# Mutating a minibinder against phosphoglycerate mutase

The binder covers a surface made mostly of loops on phosphoglycerate mutase from Alphaproteobacteria: a proline-rich ridge with an arginine-lined pocket beside it. The binder has 63 residues. It lays an acidic loop and its first helix along the ridge and puts its C-terminal tail into the pocket.

Target sequence: MSPLFSDLPRLPARPFVLIRHGETTANRDQIIAGRLEVELTEAGRDQARALAQLVWPQPLALFTSPMRRARETATLAFPAQPATSHPGLKERDWGIYEGRPLPELPPRNATPEGGEGWREMIQRVHAALTACLIEARSNLPVVICHSGVIRATRLLTGQPSVGSRAPNARPLHYRPAHGPTGNTFEETLNEL

Starting binder: FDADPIPEDEEVSPAGWRVWLAARRALLAGDRAELERLASVPENRRVVALAIEDFENGDDDAQ

This is the structural model for those sequences.
Amino acid sequence: MSPLFSDLPRLPARPFVLIRHGETTANRDQIIAGRLEVELTEAGRDQARALAQLVWPQPLALFTSPMRRARETATLAFPAQPATSHPGLKERDWGIYEGRPLPELPPRNATPEGGEGWREMIQRVHAALTACLIEARSNLPVVICHSGVIRATRLLTGQPSVGSRAPNARPLHYRPAHGPTGNTFEETLNEL
Amino acid sequence: FDADPIPEDEEVSPAGWRVWLAARRALLAGDRAELERLASVPENRRVVALAIEDFENGDDDAQ
């Protein structure tokens, strides 16, 4: 096991939800976004509005990445819910590759020039999620975030791999478990 | 393509980046012969396996 993962405390053992922001112009056009501020598409806004039609367990505590696509998704999905922003929930900084075509994306476990290493991202995601889960107290934590944050979370929850791409604006539920695969949470996708 | 991918906690070397890009181009083009050629070098097998895994997972971590 990597020293990075073996040295990090487990996430607090409680239920939580991650939601990837709605579709953006970078998703549609296959552009590396990272820390670039890109707009939701109208389809992305519709995806976020569909979340508002779900029946959510109450009370909940809403957290977002500070990036506009995540904040706008949160506003559309939870129009009456105040949100707390955590900088550690930002998408990976892809450095000089931001704005380039997605086929030029470097390997996840390489450090892009001017950007952020994968270990560095896992560490900050661990810290941000831990803070969100504690700050939520008895409320259900719901976190609006990014593809890279979800893949880091899969490693932090003991999933077998970083897994398939998370669909935009679809809730991923995490529930404490000690399953036969050694995971500390069970991940399930909420079908609409 | 029988090698395990490079683990998430192992950094990909600069030589590995070049193989990664070549494997991604081959995957996008459907060029199985090029993938087999890249993987025929033992040092490349783990990076090629990583590229295949990321391609199959719909790799879009940058978004």

Every structure and outcome here comes from computational prediction, and none is measured in the lab. All mutations are in the binder, and each design is built on the best one so far, the working design.

## Helix 1 and the proline ridge

The first design combines A15E and W17T. Binder Ala15 has no lasting target contact, while Trp17 spreads over target Tyr97, Pro106, Pro107, Ala110 and Thr111. The pair scores above the start and becomes the working design. Glu15 makes no lasting contact either, and Thr17 only grazes the old patch, so the contacts do not explain the gain.

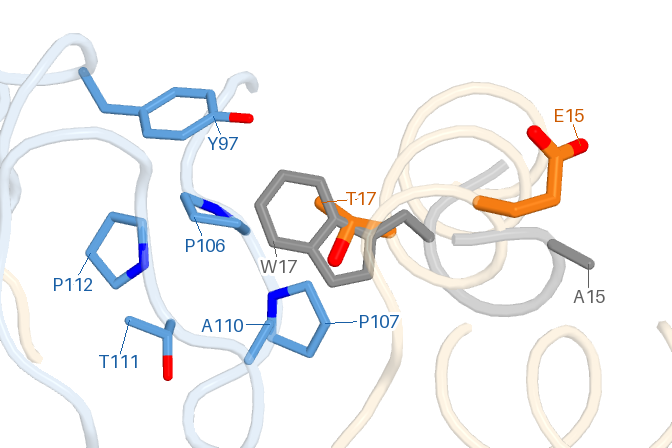
W17T, made with A15E, near target Tyr97, Pro106 and Pro107, with the old side chain gray, the new one orange and target residues blue. Here and below, any dashes link polar atoms that lie close in one sampled model; the text counts only contacts that most of the models share.

W20Y changes a binder ring resting on target Pro106 and Pro107. It is predicted to improve binding and is carried forward. Tyr20 covers the same prolines. Aromatic faces stack well on proline, and the smaller ring may simply fit this ridge better.

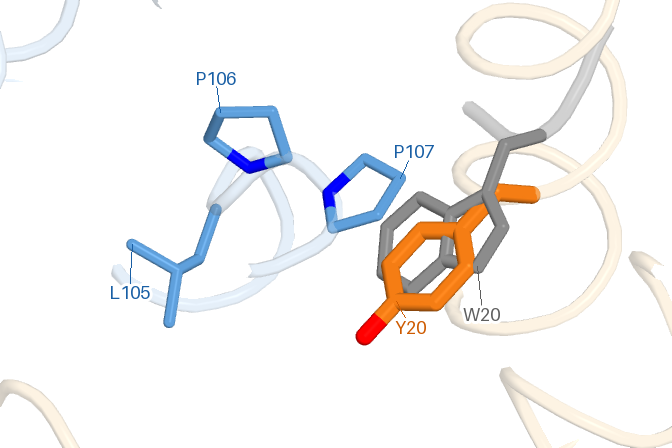
W20Y beside target Leu105, Pro106 and Pro107.

## The acidic loop and its partners in helix 3 and the tail

E10W alters a binder residue whose backbone hydrogen-bonds to target Asn109. This design scores below the working design. Trp10 keeps that bond, but binder Pro7 loses its own bond to Asn109, and Glu8 lets go of target Arg108 and Trp118. The bulky ring probably unsettles the loop without finding a surface to cover.

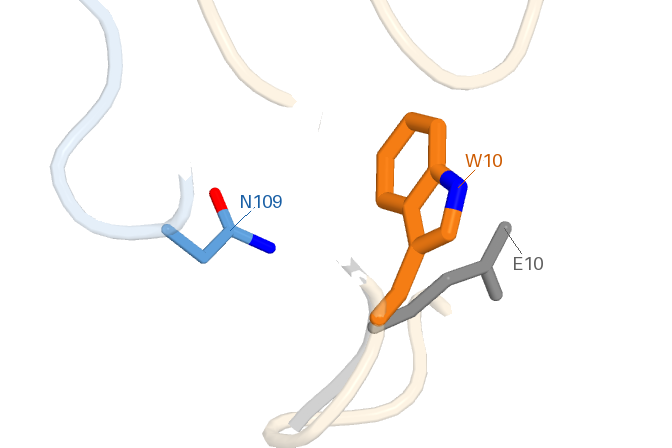
E10W next to target Asn109.

Next come V12S and D54L. Binder Val12 nestles against target Pro107, Asn109 and Ala110, and Asp54 in helix 3 forms a salt bridge with target Arg108. Predicted binding is badly impaired. Ser12 keeps its backbone bond to Asn109 but no longer reaches Pro107, and Leu54 only brushes the arginine. Lost nonpolar contact, lost charge pairing or both could be responsible.

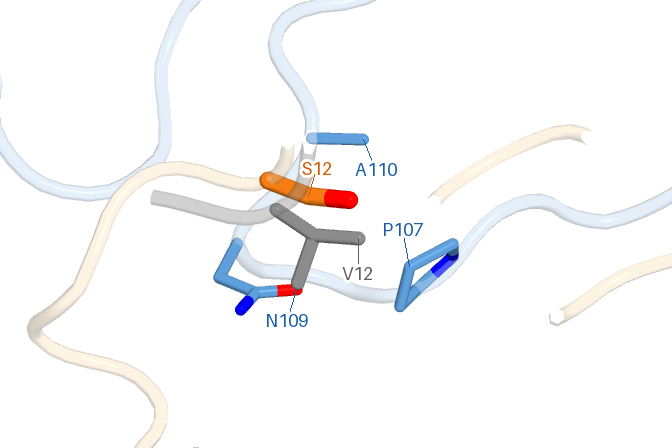
V12S with target Pro107, Asn109 and Ala110.

E8L and D9G replace two acids. Binder Glu8 pairs with target Arg108, hydrogen-bonds to Trp118 and touches Leu4, Phe5 and Val162, while binder Asp9 contacts target Phe5. The design scores about level and is not kept. Leu8 settles against target Asn109, and the Gly9 backbone bonds to target Arg119, which may offset the lost contacts.

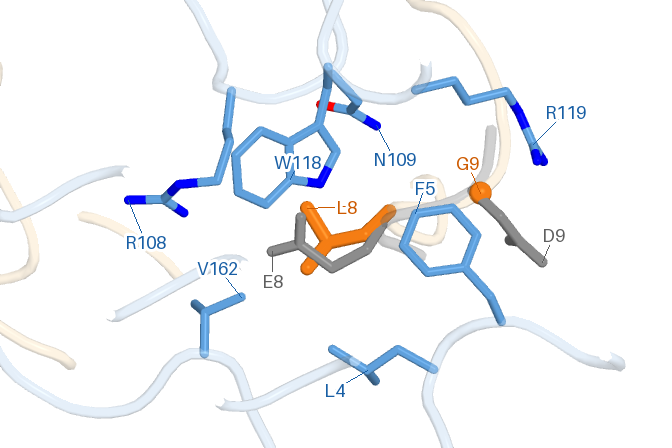
E8L and D9G among target Phe5, Arg108, Asn109, Trp118 and Arg119.

E11W comes with D61Y. Binder Glu11 hydrogen-bonds to target Thr111, including its backbone, and Asp61 in the tail lies against target Trp94. Together they are predicted to impair binding. Trp11 loses those bonds, while Tyr61 touches target Trp94, Leu105 and Arg151. Its wider contact may not repay the removal of two acids, one of them from a basic pocket.

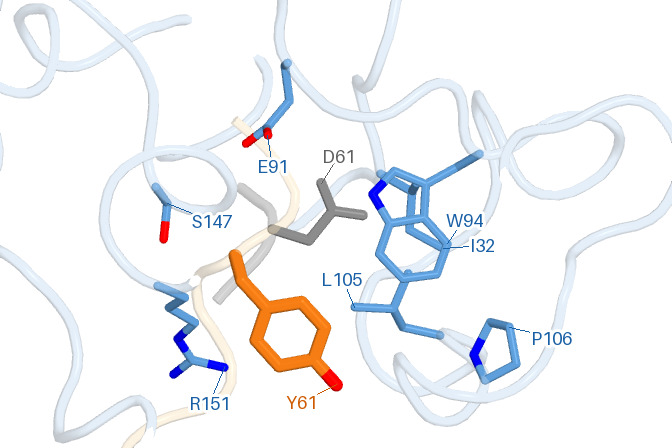
D61Y among target Trp94, Leu105 and Arg151.

V12N and D60Y change the binder valine against target Pro107 and an aspartate paired with target Arg151. The result scores below the working design. Like serine, Asn12 keeps the backbone bond but loses Pro107, and Tyr60 gives up the salt bridge for glancing contacts. The repeated loss hints that position 12 suits a nonpolar side chain, though neither design isolates it.

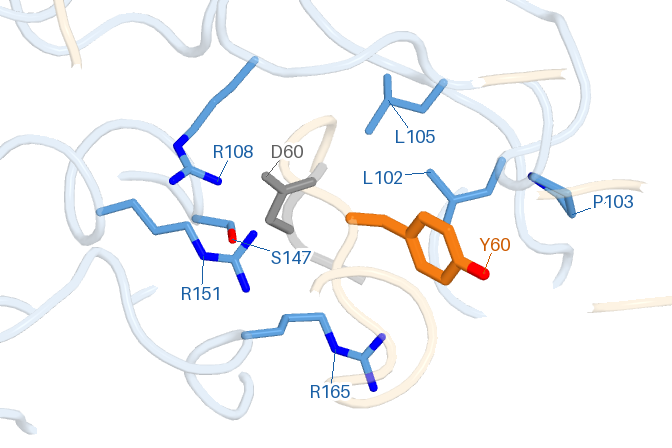
D60Y near target Leu102, Pro103, Arg151 and Arg165.

D9P and Y20F alter the binder's contact with target Phe5 and its ring on the two prolines. The prediction is impaired binding. Phe20 covers the same prolines, but Pro9 lies against target Asn109, and binder Pro7 and Glu8 lose their bonds to Asn109, Arg108 and Trp118. Proline may constrain the loop awkwardly, although the missing tyrosine hydroxyl could also matter.

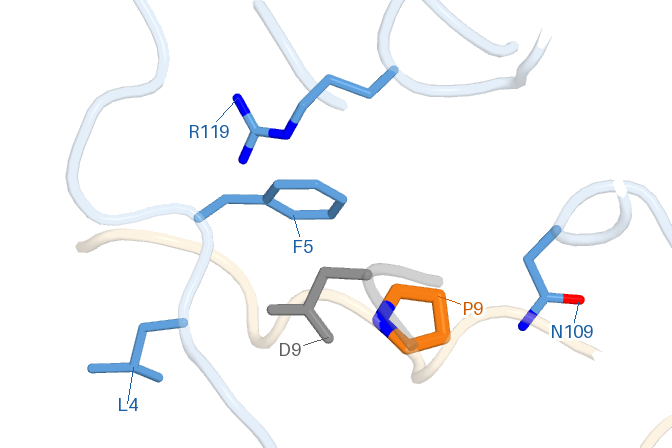
D9P with target Leu4, Phe5, Asn109 and Arg119.

## The C-terminal residue, the loop and helix 1

E8T is paired with Q63W. Binder Glu8 holds target Arg108 and Trp118, while Gln63 hydrogen-bonds to target His21, Asn27 and Ile31. This combination scores below the working design. Thr8 makes only faint contacts, and Trp63 leans on target Asn27, Gln30 and Leu102 without the old bonds. Both sites lose polar interactions, so either could carry the cost.

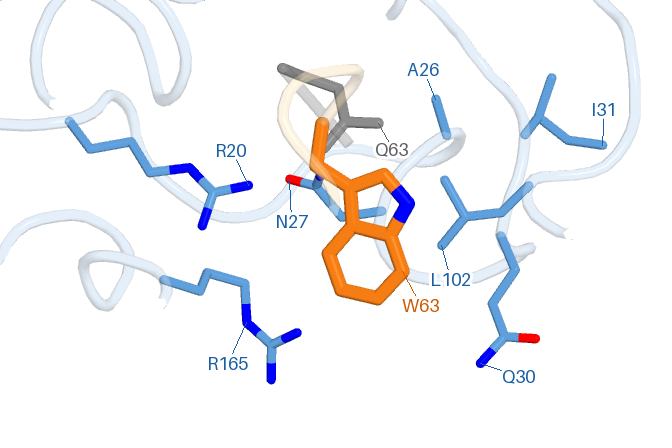
Q63W near target Asn27, Gln30 and Leu102.

Q63I changes that hydrogen-bonding glutamine alone. Predicted binding is essentially unchanged, and the working design stays. Ile63 rests against target Ile32, which suggests that the glutamine's bonds are replaceable.

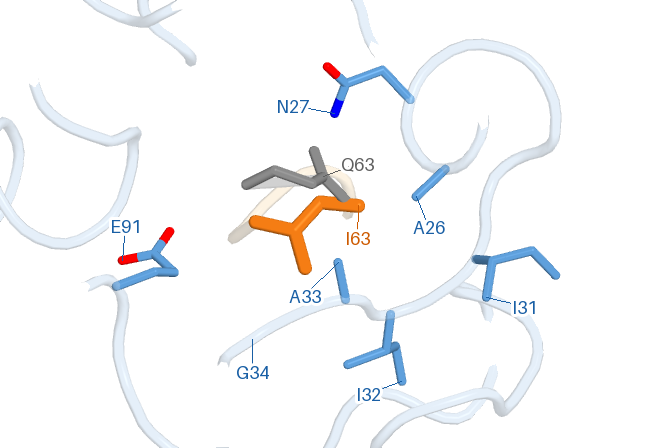
Q63I beside target Asn27, Ile31 and Ile32.

T17W restores the original ring where binder Thr17 touches target Pro107, and Q63N shortens the glutamine bonded to target Asn27. The pair is predicted to impair binding. Trp17 regains its broad patch, and Asn63 bonds to target Arg20, Arg69, Glu91 and Ser147, mostly through its backbone. These richer contacts do not explain the drop.

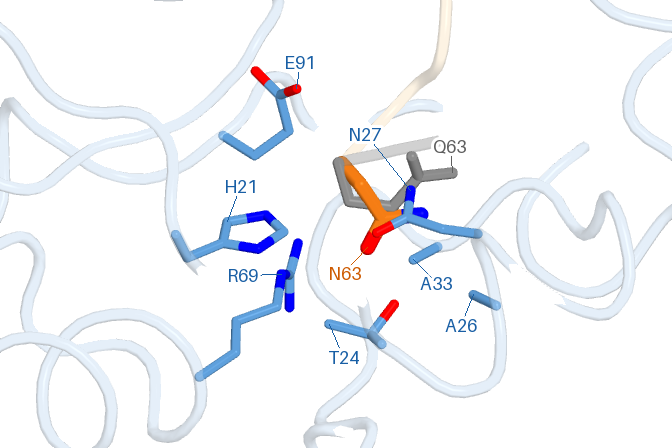
Q63N near target His21, Asn27, Arg69 and Glu91.

D9E and E11Y change the binder's links to target Phe5 and Thr111. The design scores far below the working design. Glu9 finds no stable partner, Tyr11 only skims target Asn109, and binder Pro7 and Glu8 lose their holds on Asn109 and Arg108. Both aromatics tried at position 11 forfeit the Thr111 bonds, a plausible contributor, though neither is tested alone.

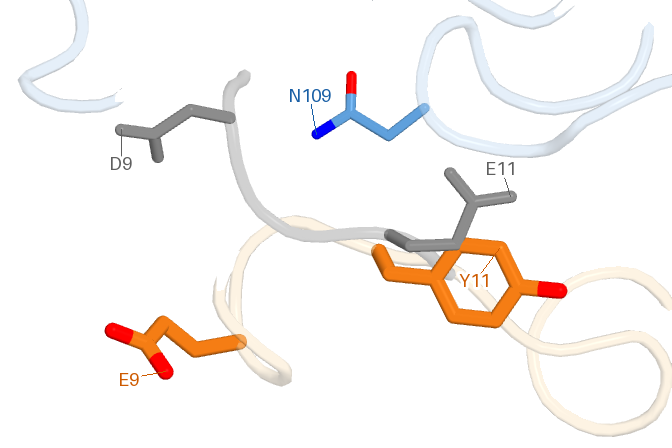
D9E and E11Y near target Asn109, with the old binder overlaid on the new pose.

L21Q joins Q63N, changing a helix 1 leucine against target Glu104 as well as the glutamine bonded to target Asn27. The design scores about even and is set aside. Gln21 hydrogen-bonds to target Tyr97 and the Glu104 backbone, and Asn63 again bonds to target Arg20, Glu91 and Ser147. This points to Trp17 as the likelier liability in the earlier Q63N design, unless Gln21 is compensating here.

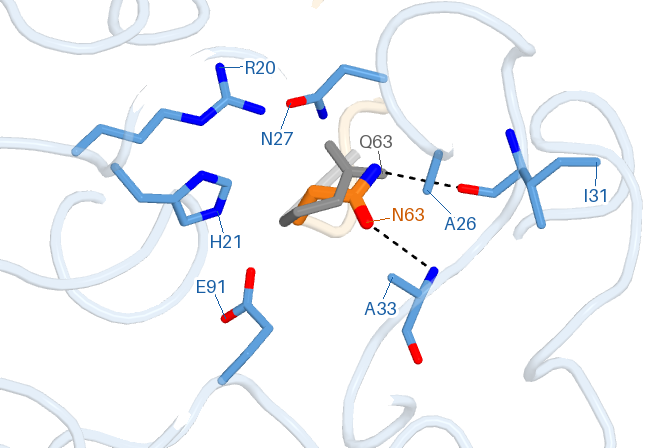
Q63N among target Arg20, Asn27, Ile31 and Glu91.

Q63L also replaces the glutamine that bonds to target His21, Asn27 and Ile31. It makes no appreciable difference to predicted binding and is not adopted. Leu63 has just a backbone bond to target Arg69, further evidence that this side chain contributes little.

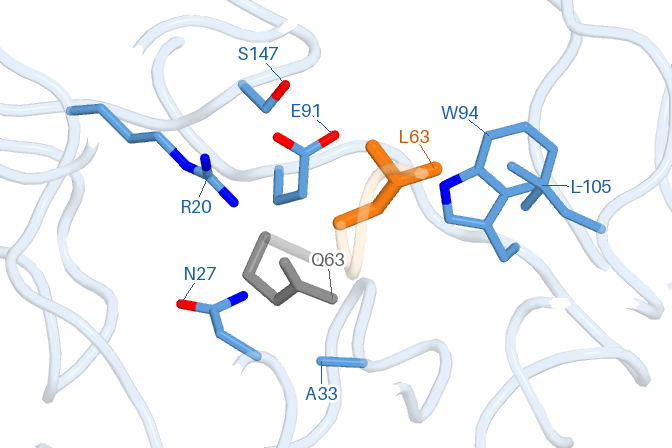
Q63L near target Arg20, Asn27 and Glu91.

## The tail at the pocket's rim

P7M and D60T change a binder proline whose backbone bonds to target Asn109 and the aspartate paired with target Arg151. The design scores on a par with the working design, which stays. Met7 keeps the backbone bond and adds contact with target Leu4, while Thr60 loses the salt bridge and the binder sits somewhat differently. A backbone bond need not depend on the side chain, which may explain the tolerance at position 7.

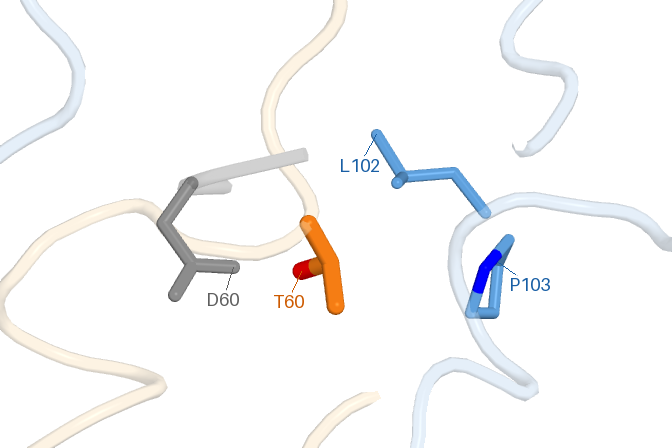
D60T near target Leu102 and Pro103, with the old binder overlaid on the new pose.

L28K comes with D59Y. Binder Leu28 in helix 1 rests on target Pro103, and Asp59 only brushes target Leu102 and Arg151. The pair is predicted to impair binding severely. Lys28 has no persistent contact, and the binder moves, leaving Tyr59 against target Val162. Losing the leucine's nonpolar contact may loosen the helix, but the tyrosine could also drive the move.

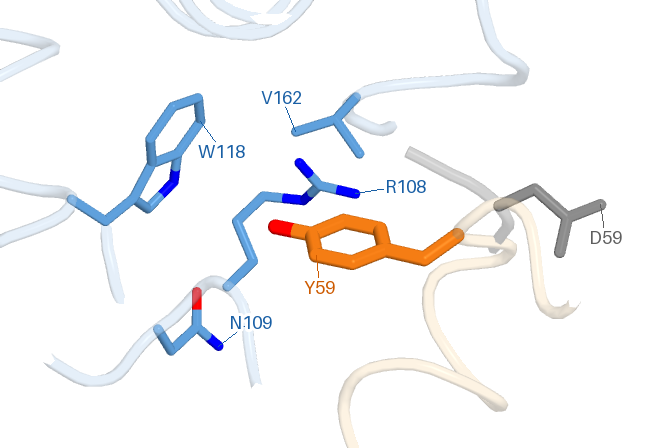
D59Y with target Arg108, Trp118 and Val162, the old binder overlaid on the new pose.

D60S alone removes the binder acid paired with target Arg151. Predicted binding holds roughly steady, and the mutation is not kept. Ser60 has no lasting target contact, so that salt bridge appears dispensable.

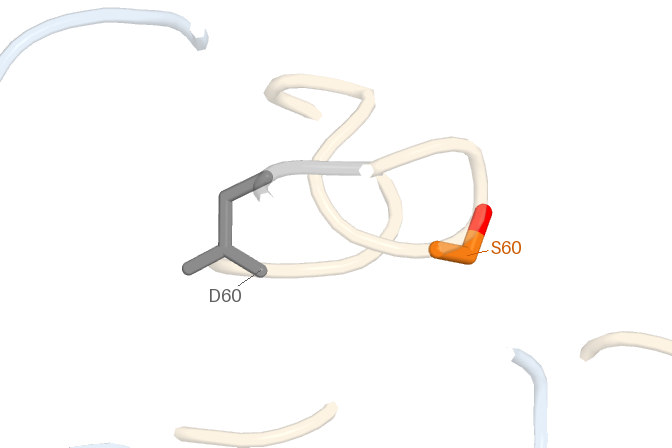
D60S with the old binder overlaid on the new pose and no target residue close enough to draw.

E10Q and D59F neutralize two binder acids, one bonded through its backbone to target Asn109 and the other grazing target Leu102 and Arg151. This design scores above the working design and replaces it. Gln10 keeps the backbone bond, Phe59 lies on target Leu102 and Pro103, and binder Asp61 gains a backbone bond to target Gly148. Covering that nonpolar patch is a plausible source of the gain, though Gln10 may contribute.

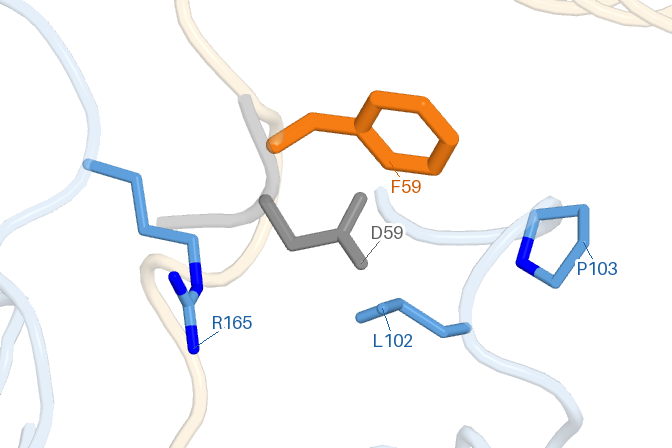
D59F near target Leu102, Pro103 and Arg165.

## What this target wants

The best design carries E10Q, A15E, W17T, W20Y and D59F. It scores far above the start, with a confidently predicted interface.

Final binder: FDADPIPEDQEVSPEGTRVYLAARRALLAGDRAELERLASVPENRRVVALAIEDFENGFDDAQ

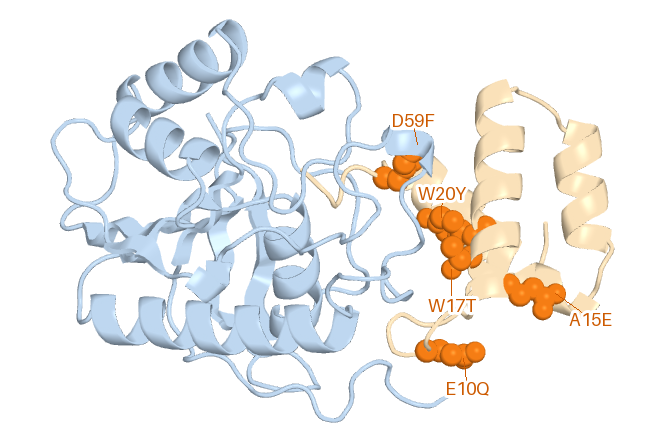
The final complex, with the target pale blue, the binder pale orange and side chains that differ from the start as orange spheres.

On the ridge, the predictions favor nonpolar contact of the right size. Binder Tyr20 over target Pro106 and Pro107 is the only gain traced to a single mutation. Paired mutations also point toward a small residue at binder position 17, valine at 12, and Leu28 and Phe59 around target Pro103.

In the loop, they favor preserving the backbone bonds to target Asn109 and binder Glu11's hold on target Thr111. Every design that loses the bond from binder Pro7 scores below the working design. Tryptophan at binder position 10 is disfavored, and aromatics at 11, proline at 9, small polar residues at 12 and lysine at 28 all deserve caution.

In the pocket, the final model anchors binder Ala62 to the backbone of target Ala33 and Gly34, and pairs binder Asp54 and Asp61 with target Arg108. Keeping those acids is the safer reading, although neither is changed alone. Binder positions 60 and 63 are more forgiving, accepting serine and aliphatic residues respectively, but designs with large aromatics at either are predicted to bind less well.